# An antibody Fv against a TusA family sulfurtransferase

A tryptophan is the landmark of this site: a broad aromatic side chain on a helical stretch that is otherwise rich in acidic residues. The target is a bacterial sulfurtransferase TusA family protein, and the binder is an antibody Fv, made of a VH and a VL domain.

Target sequence: MEIKETLDTRGMVCPMPVLKTAKRIKEVAKGVLLEVLADDEGAIEDFPAWCEQTGNTFVKYEKREDYFSFIIKKGE

Starting binder: VH: QVQLVQSGAEMKKPGASVKVSCKASGYTFTDSKIHWVRQAPGQGLEWMGWISPSIGLTNYAQKFQDWVTMTRDTSINTAYMELRLRSDDTAVYYCARRDSRRRGLPLDDWGQGTLVTVSS VL: DIQMTQSPSFLSASVGDRVTITCRASQGVSFLLAWYQQKPGKAPKLLIYAADKLHRGVPSRFGGSGSGTEFTLTISSLQPEDFATYYCQQSGQGGNTFGPGTKVEIK

This is the structural model for those sequences.
């Protein structure tokens, strides 16, 4: 069963949500789902591209009332 | 006032590469992605990819994945698109900026376009 | 990949007419939809962002609506300077995709 963790990057603008995620994902076990909260719309483009480039899996994003939730799975 | 000024027209043969430049002014270059969009004569707009100048992150349309390289030089506020050309790559190539403050991820500002003609 | 369609592909209308152009996405793109105007020999210009928001300097006769999979650009009273090709563009699914364009000619 995968363990879900949450990183809150709301209030940050490009490139900070990705940079904070890159730091945090090093401490996450393989196969674990990391939720990242961001209100920067640029993150919608950044996270899929970053995941592809770094070998992580972009699972989905969801629009909440005033922010986005991004689900990323730690890869190998 | 935002401006994107592109390099001049190019004539090339199939198998050559072209490197188009896009010099940005009027905003902080590293705060916005630069997108590349092309338009073949008489055709619609085709998105090629983007580069994030702050960290060099790129995203290419699948069609161009093995053919295009997008780079930037932040010391001169310039983005580059290099394409390995085939005979059907004649088009006007545009760079465009996304204003990070805008909702909906639009392309706010466009360069004037660079005609690349590929002839054998 | 997401498919984008526009209808009509071409229209001819008189000055003063109300013009409606429809854009459809094969998957939901939420509000992440923009409209551009392009005149011959020129770069595209942004008209509408976030589905329904007017870009600065764009005349108020232009309007956008829709969400999800179906979007509309309206020109409430067509002017001679509005003859152009209009493109929608989504940014919410699988990168960015432009619609095929709608060419508007003034009679």
């Amino acid at each position: 069963m995968e363990i879900k963790e949450t990183l809150d990057t709301r209030g940050m603008v490009c490139p900070m949500p990705v940079l904070k995620t890159a730091k945090r994902i090093k401490e996450v076990a393989k196969g674990v789902l990391l939720e990242v909260l961001a209100d920067d719309e640029g993150a919608i483009e950044d996270f899929p591209a970053w995941c592809e480039q770094t070998g992580n899996t972009f699972v989905k994003y969801e629009k909440r009332e005033d922010y986005f939730s991004f689900i990323i799975k730690k890869g190998e | 006032q935002v401006q994107l000024v592109q390099s001049g027209a190019e004539m090339k043969k199939p198998g050559a590469s072209v490197k188009v430049s896009c010099k940005a002014s009027g905003y902080t270059f590293t705060d916005s992605k630069i997108h590349w969009v092309r338009q073949a004569p008489g055709q619609g707009l085709e998105w090629m990819g983007w580069i994030s100048p702050s960290i060099g992150l790129t995203n290419y349309a699948q069609k161009f994945q093995d053919w295009v390289t997008m780079t930037r030089d932040t010391s001169i506020n310039t983005a580059y698109m290099e394409l390995r050309l085939r005979s059907d790559d004649t088009a006007v190539y545009y760079c465009a900026r996304r204003d990070s403050r805008r909702r909906g991820l639009p392309l706010d500002d466009w360069g004037q376009g660079t005609l690349v003609t590929v002839s054998s | 990949d997401i498919q984008m369609t526009q209808s009509p592909s071409f229209l001819s209308a008189s000055v003063g007419d109300r013009v409606t152009i429809t854009c459809r996405a094969s998957q939901g793109v939420s509000f992440l939809l923009a409209w551009y105007q392009q005149k011959p020999g020129k770069a595209p210009k942004l008209l509408i962002y976030a589905a329904d928001k007017l870009h600065r300097g764009v005349p108020s006769r232009f309007g956008g609506s829709g969400s999800g999979t179906e979007f509309t650009l309206t020109i409430s009273s067509l002017q001679p300077e509005d003859f152009a090709t209009y493109y929608c563009q989504q940014s919410g699914q699988g990168g960015n995709t432009f619609g095929p364009g709608t060419k508007v000619e003034i009679k």

Residues are numbered sequentially along each chain. The tryptophan is the target's Trp50, with Glu41, Glu45 and Asp46 nearby on helices, Pro15 on a loop, and Tyr61 and Lys63 on strands. In the starting design, VH Lys33, Arg98 and Arg103 formed salt bridges with the acidic residues, VH Leu57 packed against Trp50, and VL Phe31 lay against Glu41 and Lys63.

Structures and outcomes alike are computed: each effect is read from a structure prediction model's interface score, and no experiment has confirmed any of them. Each design was compared with the incumbent, the best so far, and replaced it only by doing better.

## 1. VL Leu32Tyr

This CDR-L1 substitution was predicted to bind worse than the starting design, which remained the incumbent. Leu32 had only grazed the target, whereas Tyr32 hydrogen-bonded to Glu41 and packed on Glu41 and Ile44. In exchange, VL Phe31 lost its packing on Glu41 and VL Asn96 its hydrogen bond to Glu45, which may have outweighed the gain.

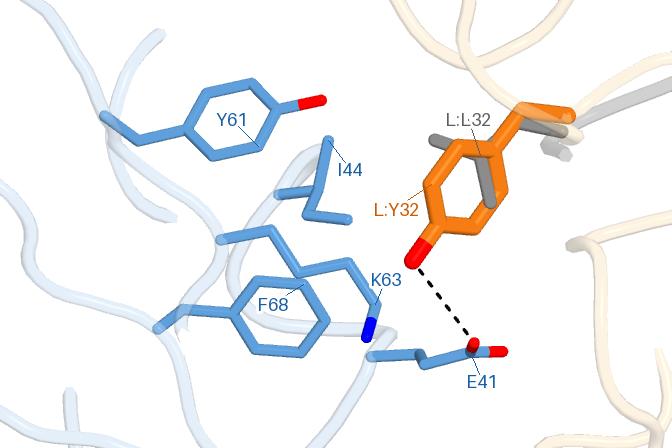
VL Leu32Tyr, with the old side chain in gray, the new one in orange, and the target's Glu41, Ile44, Tyr61, Lys63 and Phe68 in blue. Only one of the repeated predictions is pictured each time, with dashes for its possible hydrogen bonds; the discussion ignores those that don't recur across predictions.

## 2. VL Ser91Phe

With phenylalanine at this CDR-L3 position, the design was predicted to bind worse, and the incumbent stood. Ser91 had brushed the target's Ile44, and Phe91 did little more, touching Ile44 and Glu45 lightly. The contacts do not explain the drop.

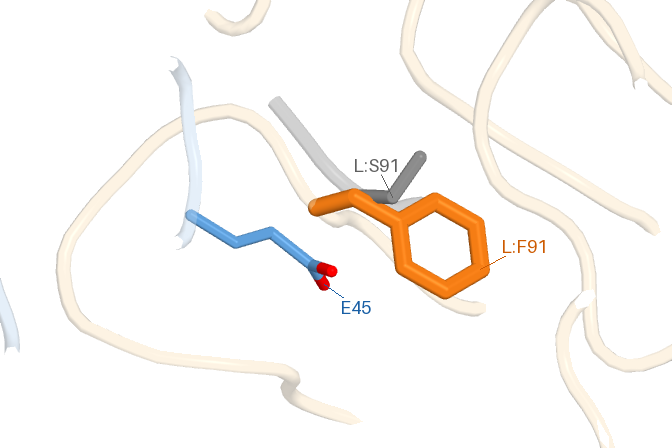
VL Ser91Phe beside the target's Glu45.

## 3. VH Thr58Ile with VH Arg98Phe

The pair was predicted to bind far worse and was dropped. Thr58, in CDR-H2, had lightly touched the target's Ala49 and Gln53, while Arg98, in CDR-H3, had formed a salt bridge with Glu45. The model could place neither new side chain with confidence. Losing a positive charge near an acidic residue is a plausible cause, but the pair cannot say which substitution did the harm.

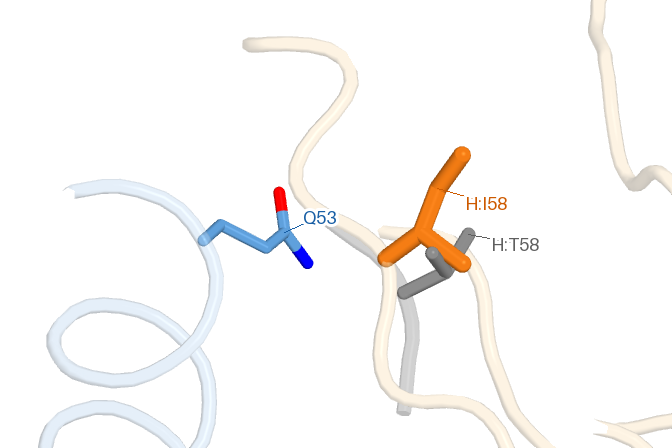
VH Thr58Ile beside the target's Gln53.

## 4. VL Val29Ser

Here the design was predicted to bind better, and it became the new incumbent. Neither Val29 nor Ser29, in CDR-L1, held a steady contact with the target. Nearby, VL Phe31 gained packing on Ile44 and Phe68, while the backbone hydrogen bond from VL Gly92 to Tyr61 was lost. Any benefit must therefore be indirect, and the contacts do not settle its origin.

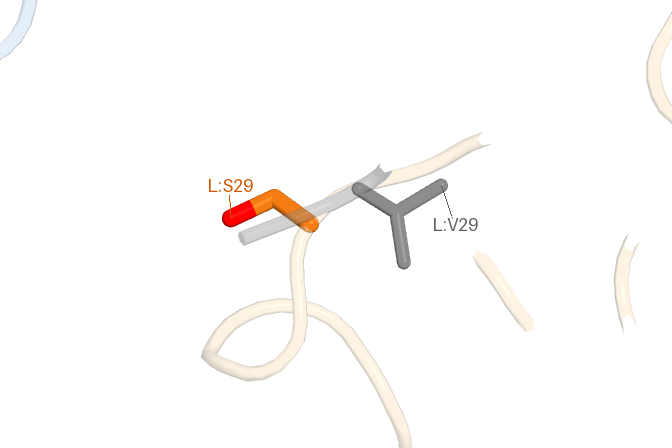
VL Val29Ser, with no target residue close enough to be drawn.

## 5. VH Ile55Phe with VL Gly92Asp

Together these substitutions were predicted to bind worse, so Ser29 was carried on without them. In CDR-H2, Ile55 had packed on the target's Pro15; Phe55 packed on Val18 and Leu19 instead. In CDR-L3, Gly92 and its replacement Asp92 both only skimmed Ile44 and Glu45. Placing a negative charge near Glu45 might have hurt, but this pair cannot separate the two effects.

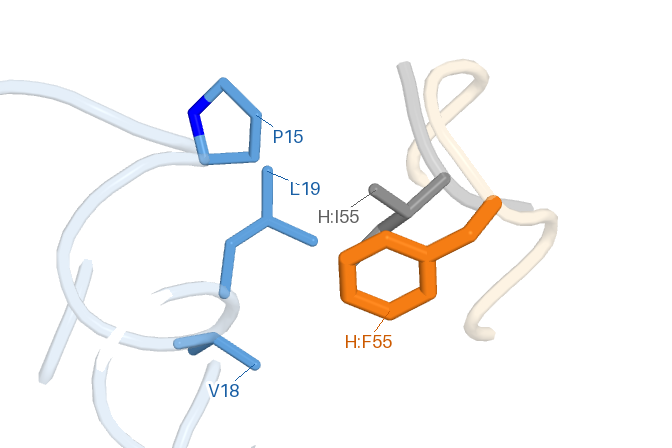
VH Ile55Phe beside the target's Pro15, Val18 and Leu19.

## 6. VH Leu57Ile with VL Phe31Arg

This double substitution was predicted to bind far worse, and the incumbent was kept. Leu57 had packed on Asp46, Ala49, Trp50 and Gln53; Ile57 kept only Trp50 and Gln53. VL Phe31 had packed on Ile44, Lys63 and Phe68, whereas Arg31 held nothing steadily. VH Ile55 also moved from Pro15 to Val18 and Leu19. Lost apolar packing probably contributed, though the share of each substitution is unknown.

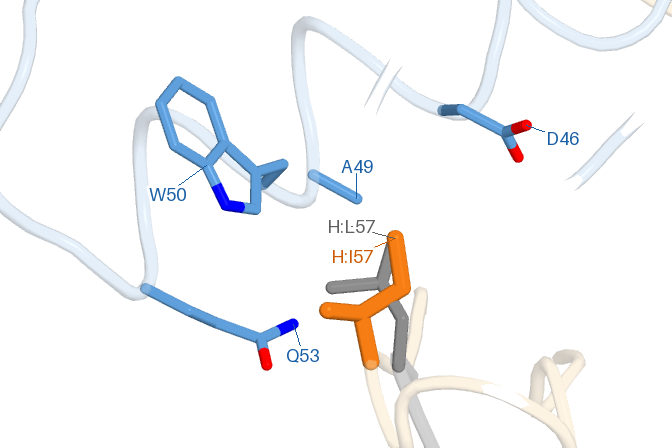
VH Leu57Ile beside the target's Asp46, Ala49, Trp50 and Gln53.

## 7. VH Ser54Arg with VL Phe31Tyr

Predicted binding was about the same, so the incumbent did not change. Arg54 packed on the target's Pro15, as Ser54 had. Tyr31 gave up Ile44 and Phe68 but kept Lys63, and it packed on and hydrogen-bonded to Glu41. VH Ile55 also reached Leu19, and VH Thr58 hydrogen-bonded to Gln53. Gains and losses may simply have balanced.

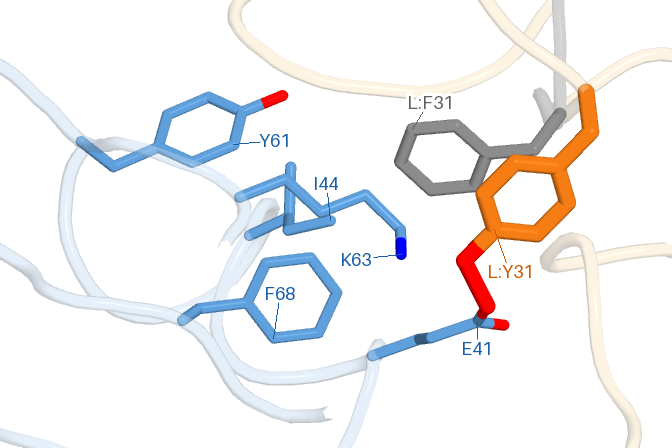
VL Phe31Tyr beside the target's Glu41, Ile44, Tyr61, Lys63 and Phe68.

## 8. VH Arg98Tyr

Tyrosine at this CDR-H3 position was predicted to make binding far worse, and it was not kept. In this incumbent Arg98 only lightly touched the target's Gly42 and Glu45, and Tyr98 did the same, so the listed contacts do not account for so large a fall. The loss of positive charge close to Glu45 is one possible reason, and it would also fit the earlier pair containing Arg98Phe.

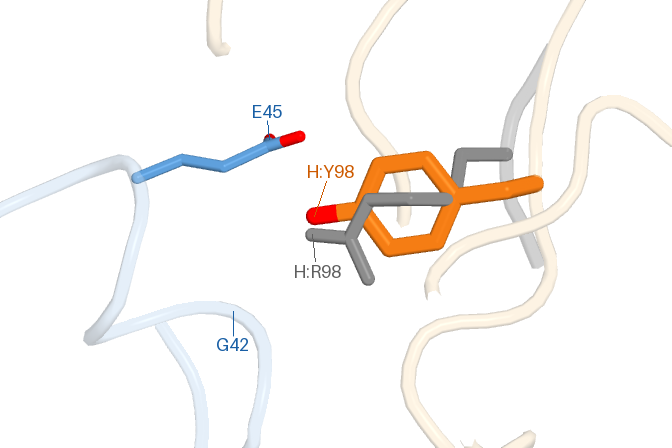
VH Arg98Tyr beside the target's Gly42 and Glu45.

## 9. VH Leu105Ser

The design was predicted to bind far worse, leaving the incumbent in place. Leu105, in CDR-H3, had packed on the target's Glu41 and Glu45; Ser105 offered only a hydrogen bond to Glu45. New contacts from VH Ile55 to Leu19 and from VH Thr58 to Gln53 did not rescue it. A small polar side chain probably cannot replace the apolar surface of leucine here.

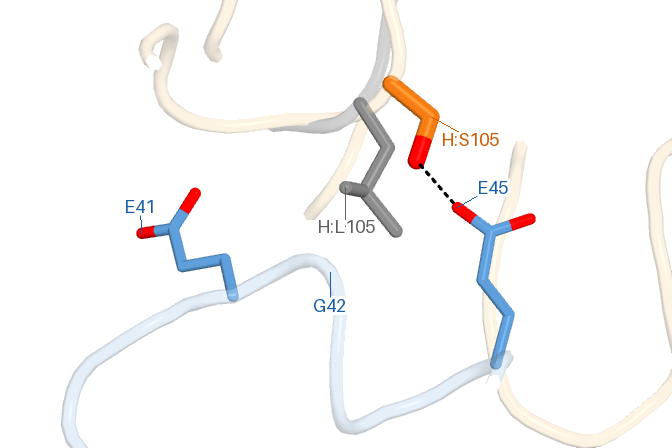
VH Leu105Ser beside the target's Glu41, Gly42 and Glu45.

## 10. VH Thr58His

Histidine here was predicted to bind about as well as threonine, and the incumbent was retained. Both side chains touched the target's Ala49 and Gln53 only lightly, which fits the small effect. Elsewhere, VL Leu32 came to pack on Ile44.

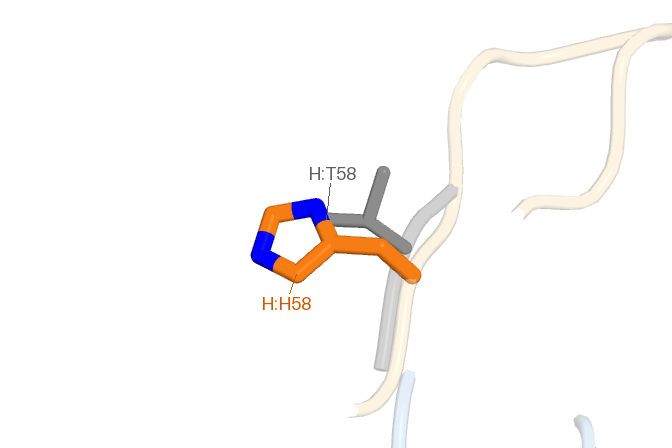
VH Thr58His, with no target residue close enough to be drawn.

## 11. VL Gly92Pro

No real change in binding was predicted, and the incumbent carried on. Pro92 packed on the target's Glu45, which Gly92 had only skimmed. VH Trp50 gained a hydrogen bond to Glu45 and VH Ile55 reached Leu19, but VL Phe31 lost Ile44 and Phe68. These shifts may have offset one another.

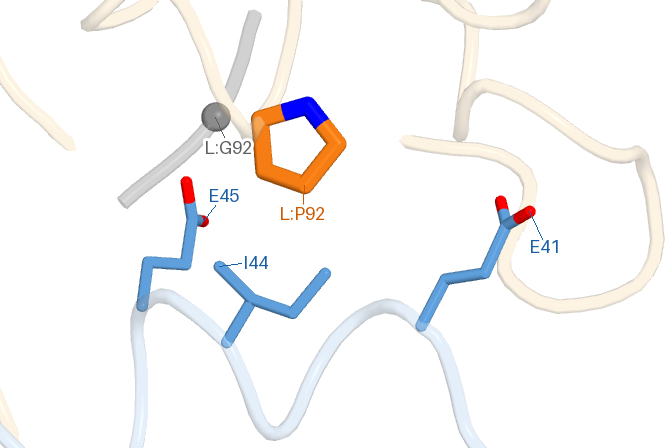
VL Gly92Pro, with the old binder laid onto the new pose, beside the target's Glu41, Ile44 and Glu45.

## 12. VH Ile55Phe

Tried alone, this substitution was predicted to bind worse, and it was set aside. As in the earlier pair, packing moved from the target's Pro15 to Val18 and Leu19. Phenylalanine is therefore unfavorable here even without Asp92, perhaps because its bulk suits the spot less well than isoleucine.

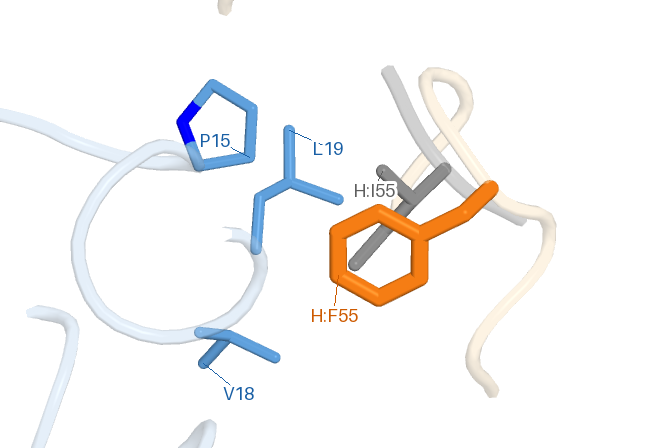
VH Ile55Phe, tried alone, beside the target's Pro15, Val18 and Leu19.

## 13. VH Leu57His

The model predicted far worse binding, and the incumbent held. Leu57 had packed on the target's Asp46, Ala49, Trp50 and Gln53, whereas His57 could not be placed with confidence. A more polar side chain is probably a poor substitute for leucine beside Ala49 and Trp50.

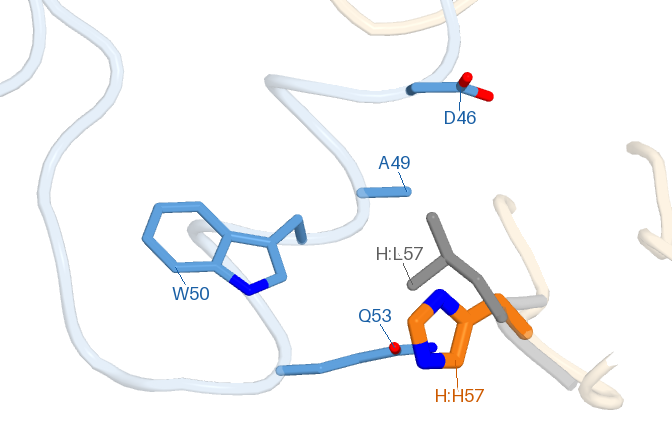
VH Leu57His beside the target's Asp46, Ala49, Trp50 and Gln53.

## 14. VH Lys33Glu

Reversing the charge at this CDR-H1 position was predicted to make binding far worse, and the design was rejected. Lys33 had formed salt bridges with the target's Glu45 and Asp46; Glu33 had no confidently modelled position. Repulsion between like charges is the likely reason.

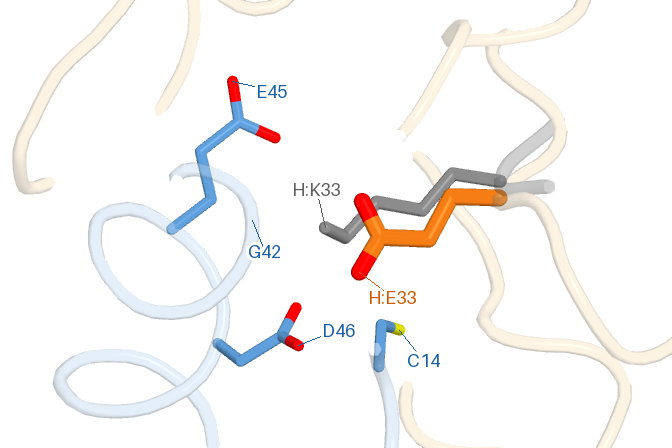
VH Lys33Glu beside the target's Cys14, Gly42, Glu45 and Asp46.

## 15. VL Gly94Tyr

This CDR-L3 substitution was predicted to bind better, and it joined Ser29 in a new incumbent. Neither Gly94 nor Tyr94 made a steady contact with the target. VL Leu32 gained packing on Ile44, but the same gain had accompanied VH Thr58His without any benefit, so the improvement remains unexplained.

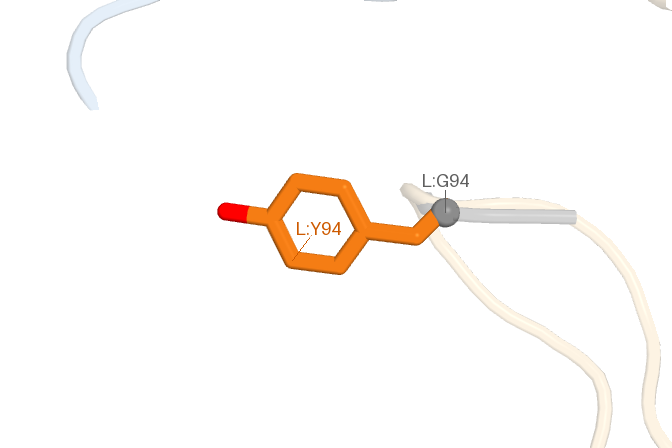
VL Gly94Tyr, with no target residue close enough to be drawn.

## 16. VH Thr58Leu

Leucine was predicted to leave binding about the same, and the incumbent stayed. The backbone of Leu58 hydrogen-bonded to the target's Gln53, while neighboring VH Asn59 lost its packing on Ala49. As with histidine, changing this side chain mattered little.

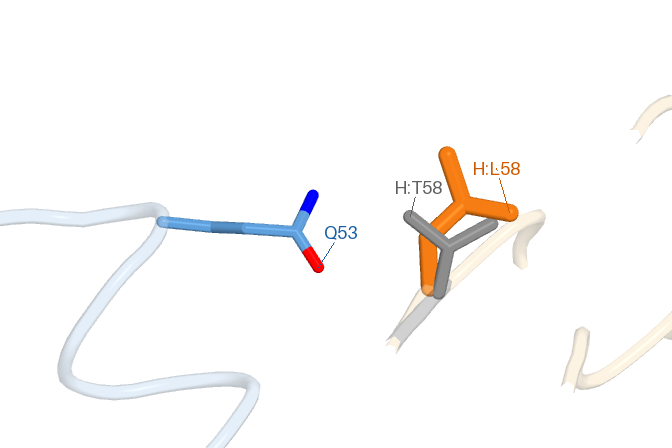
VH Thr58Leu beside the target's Gln53.

## 17. VH Lys33Tyr with VH Arg103Lys

The pair was predicted to bind better and became the incumbent. Tyr33 replaced the salt bridges of Lys33 with packing on the target's Cys14, Pro15 and Asp46 and a hydrogen bond to Asp46. Lys103 barely met Glu41, with which Arg103 had formed a salt bridge. VH Trp50 also gained a hydrogen bond to Glu45. An aromatic side chain that can also hydrogen-bond plausibly suits this mixed surface, but the two substitutions were never separated.

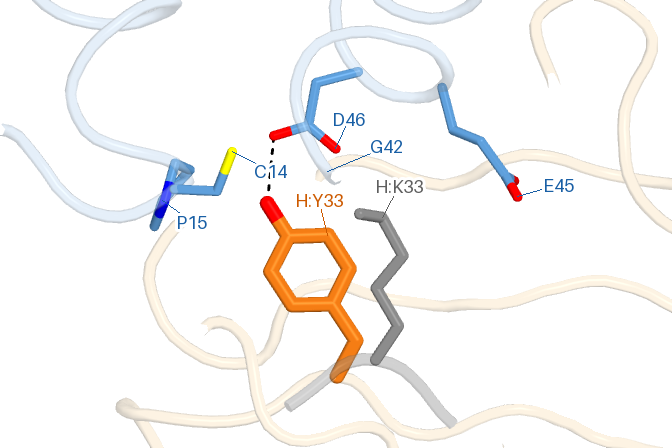
VH Lys33Tyr beside the target's Cys14, Pro15, Gly42, Glu45 and Asp46.

## 18. VL Phe31Ser

Predicted binding was about the same, so the incumbent was not replaced. Phe31 had packed on the target's Glu41, Ile44, Lys63 and Phe68, and Ser31 made no steady contact. In this model, that packing seems to add little.

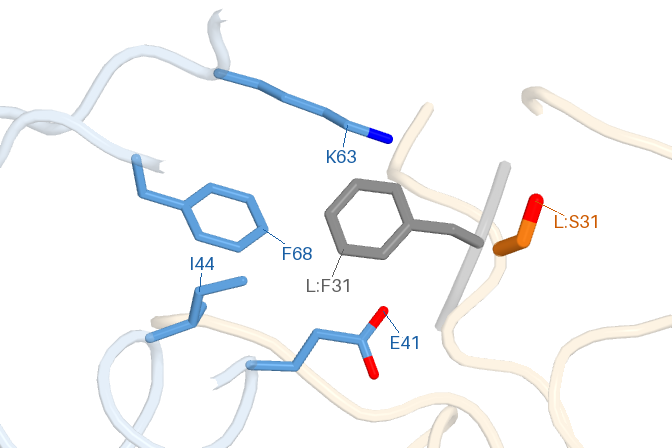
VL Phe31Ser beside the target's Glu41, Ile44, Lys63 and Phe68.

## The final design and what this target wants

The best design carried VH Lys33Tyr and Arg103Lys with VL Val29Ser and Gly94Tyr, and was predicted to bind far better than the start.

Final binder: VH: QVQLVQSGAEMKKPGASVKVSCKASGYTFTDSYIHWVRQAPGQGLEWMGWISPSIGLTNYAQKFQDWVTMTRDTSINTAYMELRLRSDDTAVYYCARRDSRRKGLPLDDWGQGTLVTVSS VL: DIQMTQSPSFLSASVGDRVTITCRASQGSSFLLAWYQQKPGKAPKLLIYAADKLHRGVPSRFGGSGSGTEFTLTISSLQPEDFATYYCQQSGQYGNTFGPGTKVEIK

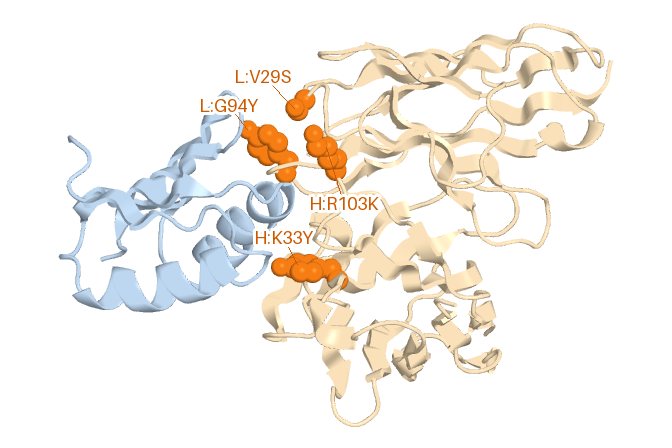
The whole final complex, with the target in pale blue, the binder in pale orange, and the side chains that differ from the start as orange spheres.

The predictions favor a VH-centered interface. Position 57 wants leucine against Ala49 and Trp50: histidine failed alone, and isoleucine failed in a pair. Position 105 also wants leucine rather than a small polar residue. Isoleucine at 55 is preferred to phenylalanine, and arginine at 98 to tyrosine, with phenylalanine there also doubtful. At position 33, near Glu45 and Asp46, a negative charge should be avoided; lysine served, and tyrosine did well alongside Lys103.

VH position 58 and VL position 31 look more forgiving, although Arg31 was tried only in a losing pair. On VL, Tyr32 and Phe91 are best avoided, while proline is tolerated at 92. Ser29 and Tyr94 helped without touching the target, a reminder that a substitution's predicted value may not show in its own contacts.